Q: What is the target, and where does the binder sit?

A: It is a bacterial DUF5615 domain-containing protein. The binder, a nanobody, is modelled against a largely nonpolar helix face with a glutamate at each end, plus neighbouring loops. All structures here are predicted, and each verdict on binding is computed from them rather than measured.

Q: Here is the target: MKLLIDENLPKALKQHFPDHEIYTVRDMGWQSKKNGELLALMLAEGFEVLITFDKNLKYQQNFAKYPIAVLVLNVYSNAMPFLKPLLPKMNHVLKYDLPTGAIVISAG

And the starting nanobody: QLQLVESGGGLVQAGGSLRLSCTASGSTYSAGWFRQGPGKEREFVAVINEDGTRAYYVDSVKGRFTISRDNAKNTLYLQMNSLKSEDTAVYYCAADSPRSYSPLYWGKGTRVTVSS

A model of the two together, with the target as the first chain:
Amino acid sequence: MKLLIDENLPKALKQHFPDHEIYTVRDMGWQSKKNGELLALMLAEGFEVLITFDKNLKYQQNFAKYPIAVLVLNVYSNAMPFLKPLLPKMNHVLKYDLPTGAIVISAG
Amino acid sequence: QLQLVESGGGLVQAGGSLRLSCTASGSTYSAGWFRQGPGKEREFVAVINEDGTRAYYVDSVKGRFTISRDNAKNTLYLQMNSLKSEDTAVYYCAADSPRSYSPLYWGKGTRVTVSS
């Protein structure tokens, strides 16, 4: 799958998805995209998944209407030690059909 | 300072066609069309990648609208066929610029009114 990692997540996260084409918002130069602009760019570039730390993304319903899944990482901090426990569940979800809209990824 | 100017809007009967154009003052990356109907939020309509090889449409316009681009003229097009009253809106062109890390650039919009 083609995955986009939100700018607030560490670049090191990319190494843990070797079977996917993965980019950060910074790789794409999209740090300032707002108001549905990110959605349009993701659709144009063929992105399928957004991985984010933003727990308020549930109100951004535009992603739910399109073939873009949103993985919301439910952790205290976006540092790698807090993200590593989520990797097994993230990789499991990415191997199966994702529901439309957002899915929250939590430890335990 | 990318500038985008839309044209081609107007009044058309249901079932009719219109072609919208958007001329950019310079080169663009991905570009697209959004629309805002009366009393509604602005919604995505169509998007096309830089070289025109990939396009995506909102479901309500698939099969009726075609987005295309002519990079030699810095122009983006939206061919709108089989128009319906729900297509009535102000249509906005939007584009990403090679020299910008800012939000997308937006045109001022062109009005499309579909009468029954």

How do they meet?

A: Numbering runs sequentially along each chain, without an antibody scheme, and residues are the binder's unless marked as the target's. F34, F44, V47 and Y56 cover target A40, L43, A44, Y66 and P67. S30 hydrogen-bonds to target E45, and W106 to target E37.

Q: The first candidate combines Y29R in CDR1 and S102G in CDR3. Y29 has no steady contact, while S102 has a backbone hydrogen bond with target K33. Would binding be better or worse?

A: Better, by prediction, and this becomes the working design. R29 hydrogen-bonds to the backbone of target M28 and G102 keeps the existing bond, though Y101 loses one with target S32. Arginine's reach may help, but the two substitutions cannot be separated.

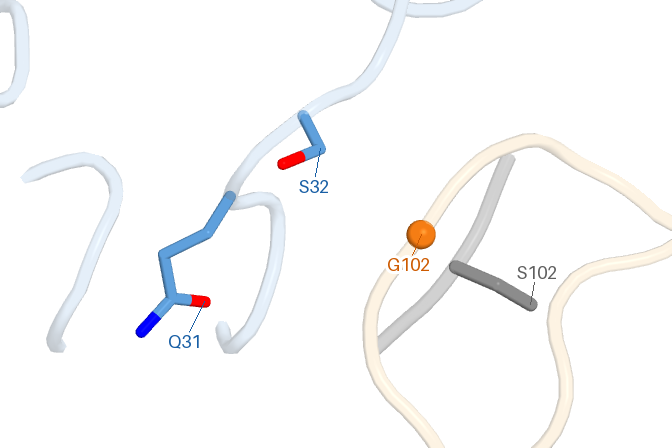
S102G near target Q31 and S32, with the old side chain gray, the new orange and target residues blue. These views use one predicted model apiece and draw its polar contacts as dashes; the text goes by what most predictions agree on, which may be fewer bonds.

Q: E50 in CDR2 grazes target E45, and D96 in CDR3 forms a salt bridge with target K33. Is E50R with D96E neutral for binding?

A: No, it is predicted to be detrimental, so both are dropped. R50 finds no steady partner, and R29 loses its hydrogen bond. E96 trades the salt bridge for contacts with target W30 and L41, but lies near target E45, where like charges probably repel.

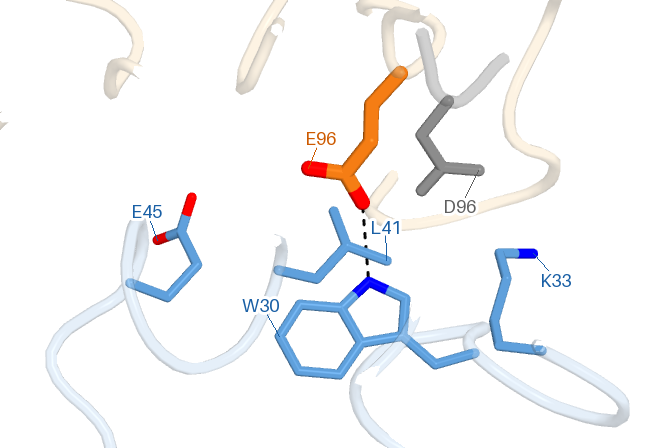
D96E among target W30, K33, L41 and E45.

Q: Next come A55I, D96T and Y101I. A55 has no steady contact, D96 pairs with target K33, and Y101 rests against target G29 and Q31. Is this candidate going to bind worse?

A: No, it is expected to bind better, and all three carry forward. The pose shifts: I101 meets target M28, T96 brushes target L41, I55 stays unengaged, and R29 forms a salt bridge with target E45. Removing an acid near that glutamate and pairing isoleucine with methionine may both help.

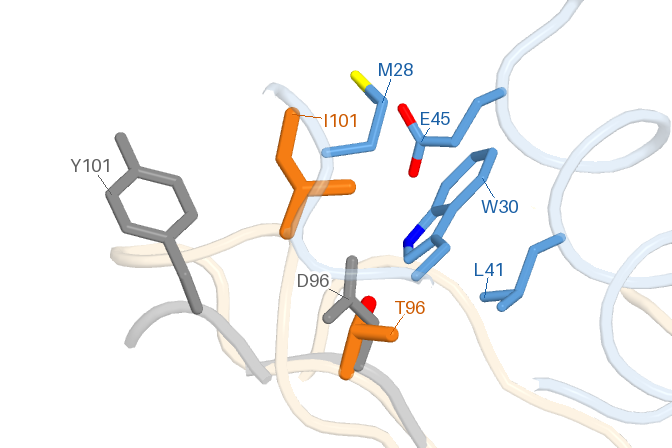
Y101I and D96T near target M28, W30, L41 and E45, with the old binder laid onto the new pose.

Q: N49 in CDR2 lies against target A44. Were the binder to carry N49I, how would it fare against the working design?

A: Far worse, the prediction says, and it is discarded. No reliable binding arrangement emerges, so there are no new contacts to read. Perhaps branched, nonpolar isoleucine fits poorly where the amide sits.

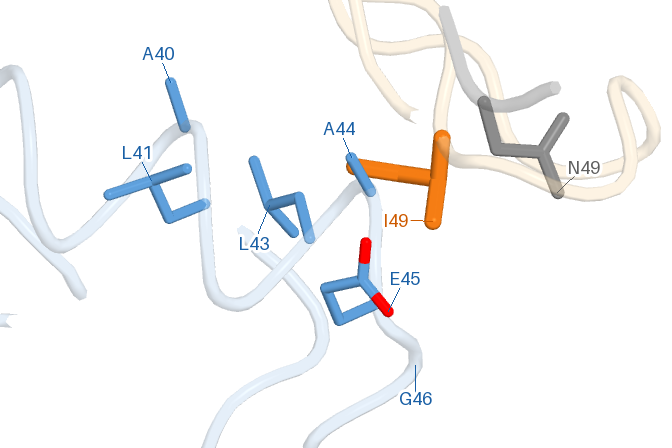
N49I laid onto the earlier pose, near target A40, A44 and E45.

Q: I only have budget for improved binding. Does S30R with I101M qualify, given that S30 hydrogen-bonds to target E45 and I101 touches target M28?

A: It doesn't; predicted binding falls sharply, leaving no trustworthy pose. Arginine complements glutamate's charge but may be too long here, although methionine could also be responsible.

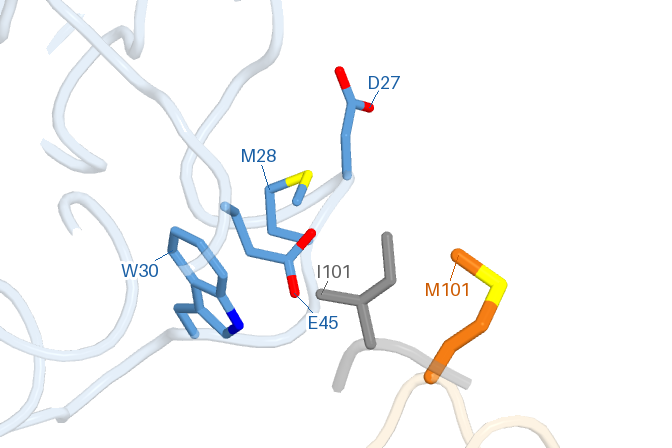
I101M laid onto the earlier pose, near target D27, M28 and W30.

Q: S30Y replaces that same partner of target E45, and G102V a glycine skimming target M28, G29 and W30. Might the pair be expected to bind more poorly?

A: Yes, much poorer binding is expected, and neither stays. The binder cannot be placed with confidence. Both substitutions enlarge small residues, so crowding is plausible.

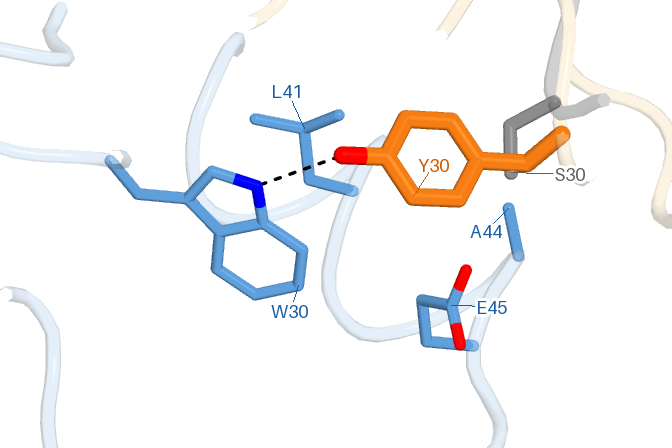
S30Y beside target W30, L41, A44 and E45.

Q: With S30 and G102 still making those contacts, would binding be better or worse after S30G and G102R?

A: Much worse, apparently, with no dependable pose predicted, so the working design stands. Glycine removes the hydroxyl that bonds to target E45, while arginine may crowd the target loop. Either could explain it.

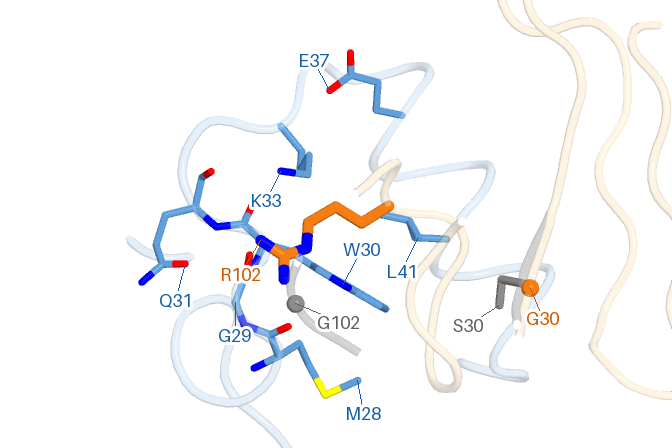
G102R and S30G laid onto the earlier pose, near target M28, G29, W30 and L41.

Q: Y56, just past CDR2, leans on target L43 and P67. Is Y56K a neutral change?

A: No, it is computed to be severely detrimental and is set aside. The pose becomes uncertain. A flexible, charged lysine is probably a poor replacement for a flat ring on this nonpolar patch.

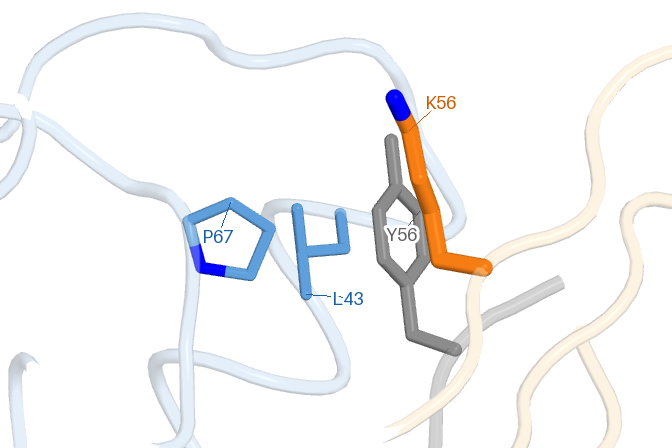
Y56K beside target L43 and P67.

Q: R29 lies along target E45 and forms a salt bridge with it. Is R29Q going to bind worse?

A: Yes, worse in the prediction, so arginine stays. Q29 only just reaches target E45. As this is a lone substitution, it suggests that the charge pair contributes.

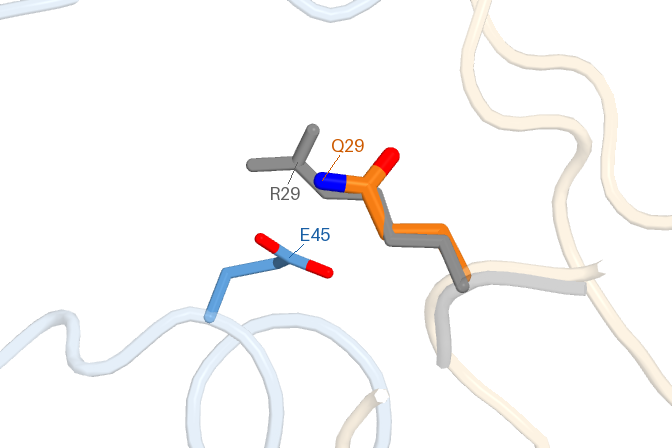
R29Q beside target E45.

Q: Y56 covers target L43 and P67, and I101 meets target M28. How would Y56H with I101T fare against the working design?

A: Likely worse, as modelled, and neither is kept. H56 retains both partners and T101 touches target D27 and M28, but D59 loses a salt bridge with target K65. That loss, or weaker packing by smaller, more polar side chains, may account for it.

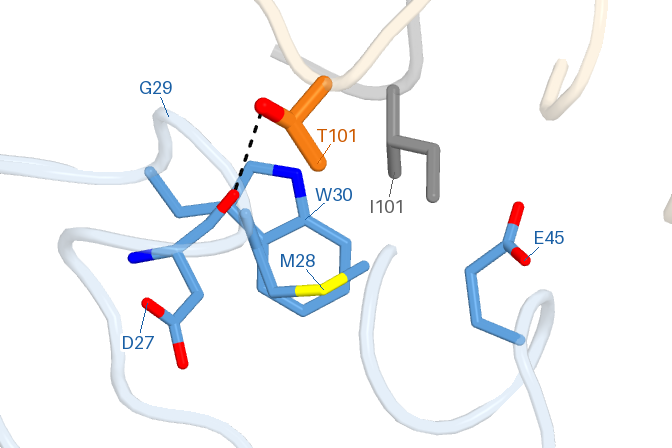
I101T near target D27, M28, G29 and W30.

Q: N49 contacts target A44, T96 grazes target L41, and I101 rests on target M28. Does a candidate with N49D, T96P and I101F earn a place in my budget?

A: It doesn't; expected binding drops steeply, with no credible pose. An added acid near target E45, a proline constraining CDR3 and a bulkier ring are all possible causes.

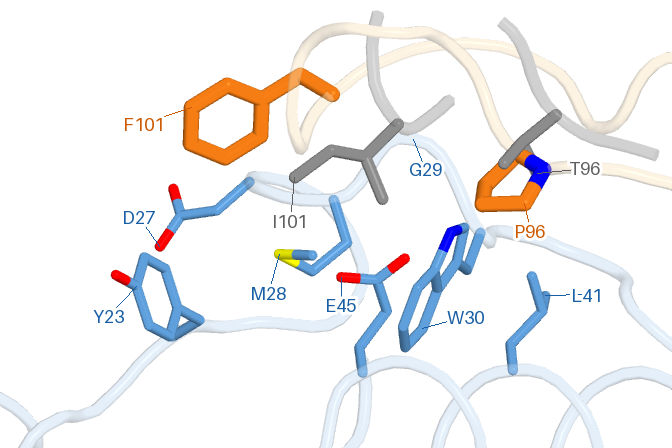
I101F and T96P near target M28, W30, L41 and E45.

Q: S30 bonds to target E45, Y56 covers target L43 and P67, and I101 touches target M28. Might S30I, Y56M and I101Y together bind more poorly?

A: Yes, far poorer binding is expected, and the working design is unchanged. No clear pose remains to interpret, though giving up both a hydrogen bond and the ring at 56 could be costly.

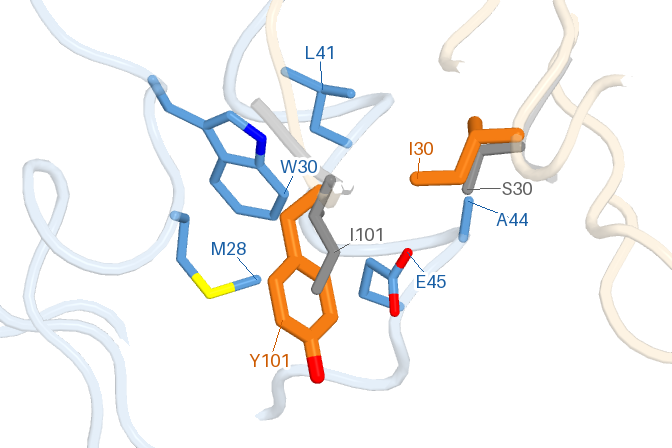
I101Y and S30I near target M28, W30, A44 and E45.

Q: V47, in the framework just before CDR2, sits against target A40. Better or worse after V47W?

A: Far worse, by prediction, so valine stays. The binder has no convincing placement. Tryptophan is probably too large for the space against the target helix.

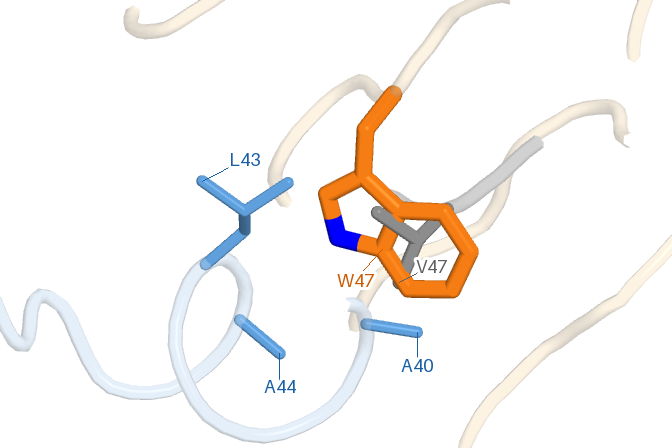
V47W facing target A40, L43 and A44.

Q: R54 in CDR2 touches target G46, and G102 skims target M28, G29 and W30. Is R54Y with G102N neutral?

A: No, it is predicted to be very harmful, and both are dropped. With the pose unresolved, the cause is unclear. Tyrosine may fit the helix end poorly, or CDR3 may need glycine's compactness.

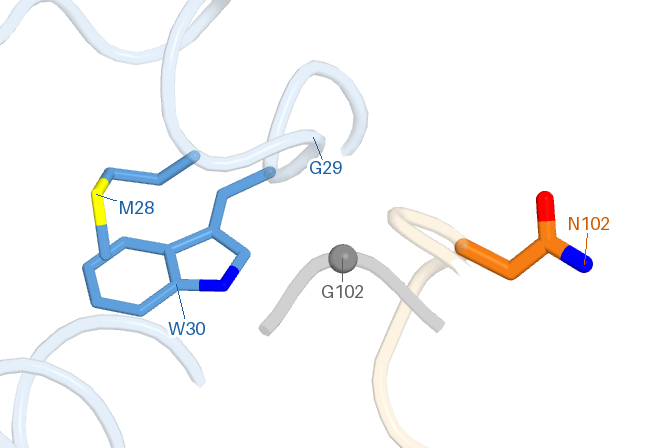
G102N beside target M28, G29 and W30.

Q: S30 still hydrogen-bonds to target E45. Is S30N going to bind worse?

A: No, better binding is predicted, and it joins the working design. N30 keeps the hydrogen bond and adds packing against target A44 and E45. Elsewhere, R54 bonds to the backbone of target A44, and E41 pairs with target K58. The slightly larger amide seems to fill space while remaining a hydrogen-bond donor.

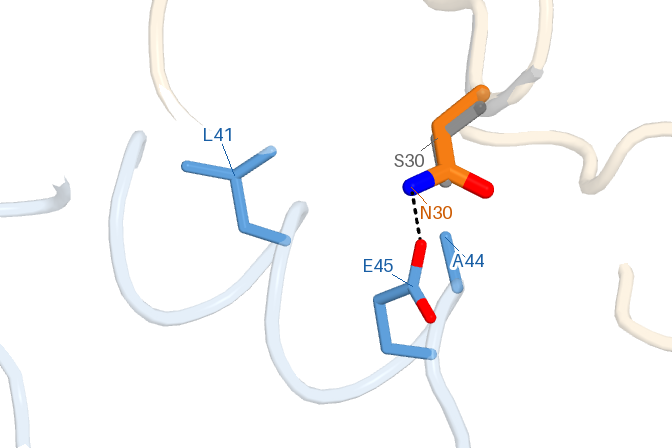
S30N beside target L41, A44 and E45.

Q: N30 now engages target A44 and E45, I101 contacts target M28 and W30, and G102 bonds backbone to backbone with target M28. How would N30R, I101Y and G102S fare together?

A: Likely far worse than the working design, with no reliable pose computed, so none stays. All three add bulk, which may disrupt these close contacts.

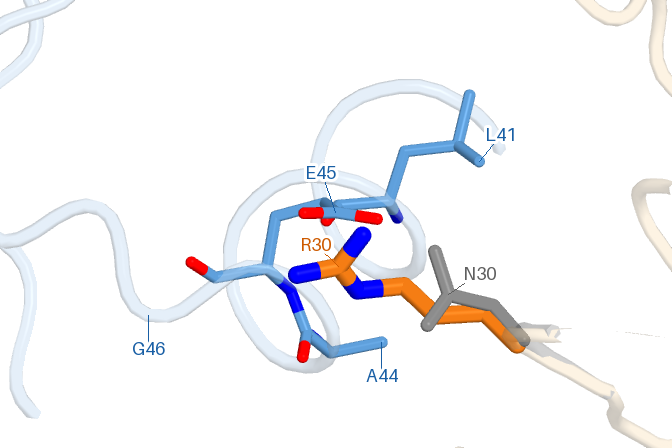
N30R laid onto the earlier pose, near target L41, A44, E45 and G46.

Q: N30 and I101 hold those same contacts, and R54 engages target A44 and G46. Does combining N30R, R54Q and I101N qualify for my budget?

A: It doesn't; modelled binding plunges and the placement is uncertain. Every candidate with arginine at 30 fares badly, hinting at limited room, but other substitutions always accompany it.

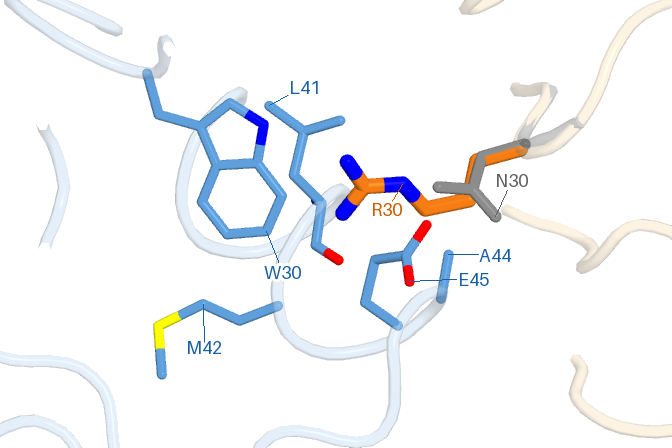
N30R laid onto the earlier pose, near target W30, L41, A44 and E45.

Q: V47 touches target A40, R54 target A44 and G46, and L104 in CDR3 target E37. Might V47W, R54L and L104W together bind more poorly?

A: Yes, much poorer binding is expected, without a dependable pose, and they are discarded. V47W alone is already damaging in the predictions, so this says little about the other two.

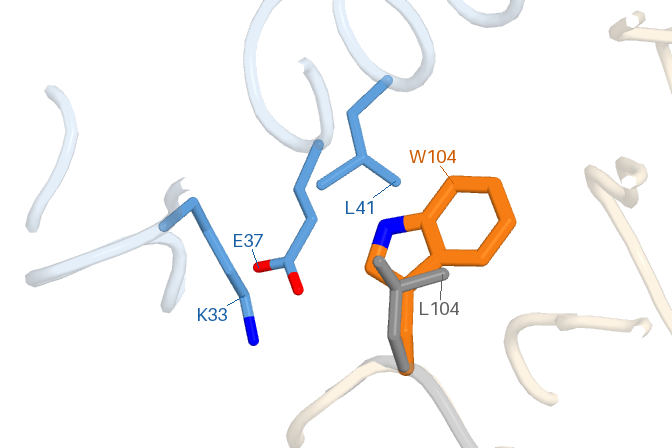
L104W laid onto the earlier pose, near target K33, E37 and L41.

Q: Which design comes out best overall?

A: The one carrying Y29R, S30N, A55I, D96T, Y101I and S102G. It is predicted to bind far better than the start, with moderate confidence in its interface.

Its sequence is: QLQLVESGGGLVQAGGSLRLSCTASGSTRNAGWFRQGPGKEREFVAVINEDGTRIYYVDSVKGRFTISRDNAKNTLYLQMNSLKSEDTAVYYCAATSPRSIGPLYWGKGTRVTVSS

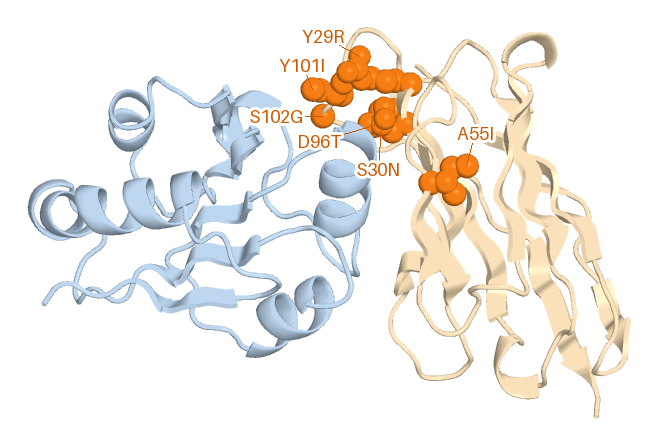
The final complex, with the target pale blue, the binder pale orange and side chains that differ from the start as orange spheres.

Q: What does this target want from a binder?

A: The predictions favor meeting target E45 with a positive charge at 29 and a compact hydrogen-bond donor at 30, where asparagine outperforms serine. Along the helix they favor small, nonpolar V47 against target A40 and the N49 amide against target A44, with aromatic Y56 over target L43 and P67. F34, F44, R54, L104 and W106 add packing, while E41 and D59 pair with target lysines.

In CDR3, they favor uncharged T96, aliphatic I101 against target M28, and glycine at 102, though that evidence comes only from combined substitutions. They argue against tryptophan at 47, isoleucine at 49, lysine at 56 and losing the charge at 29, and more tentatively against bulk at 30 or 102 and an acid near target E45.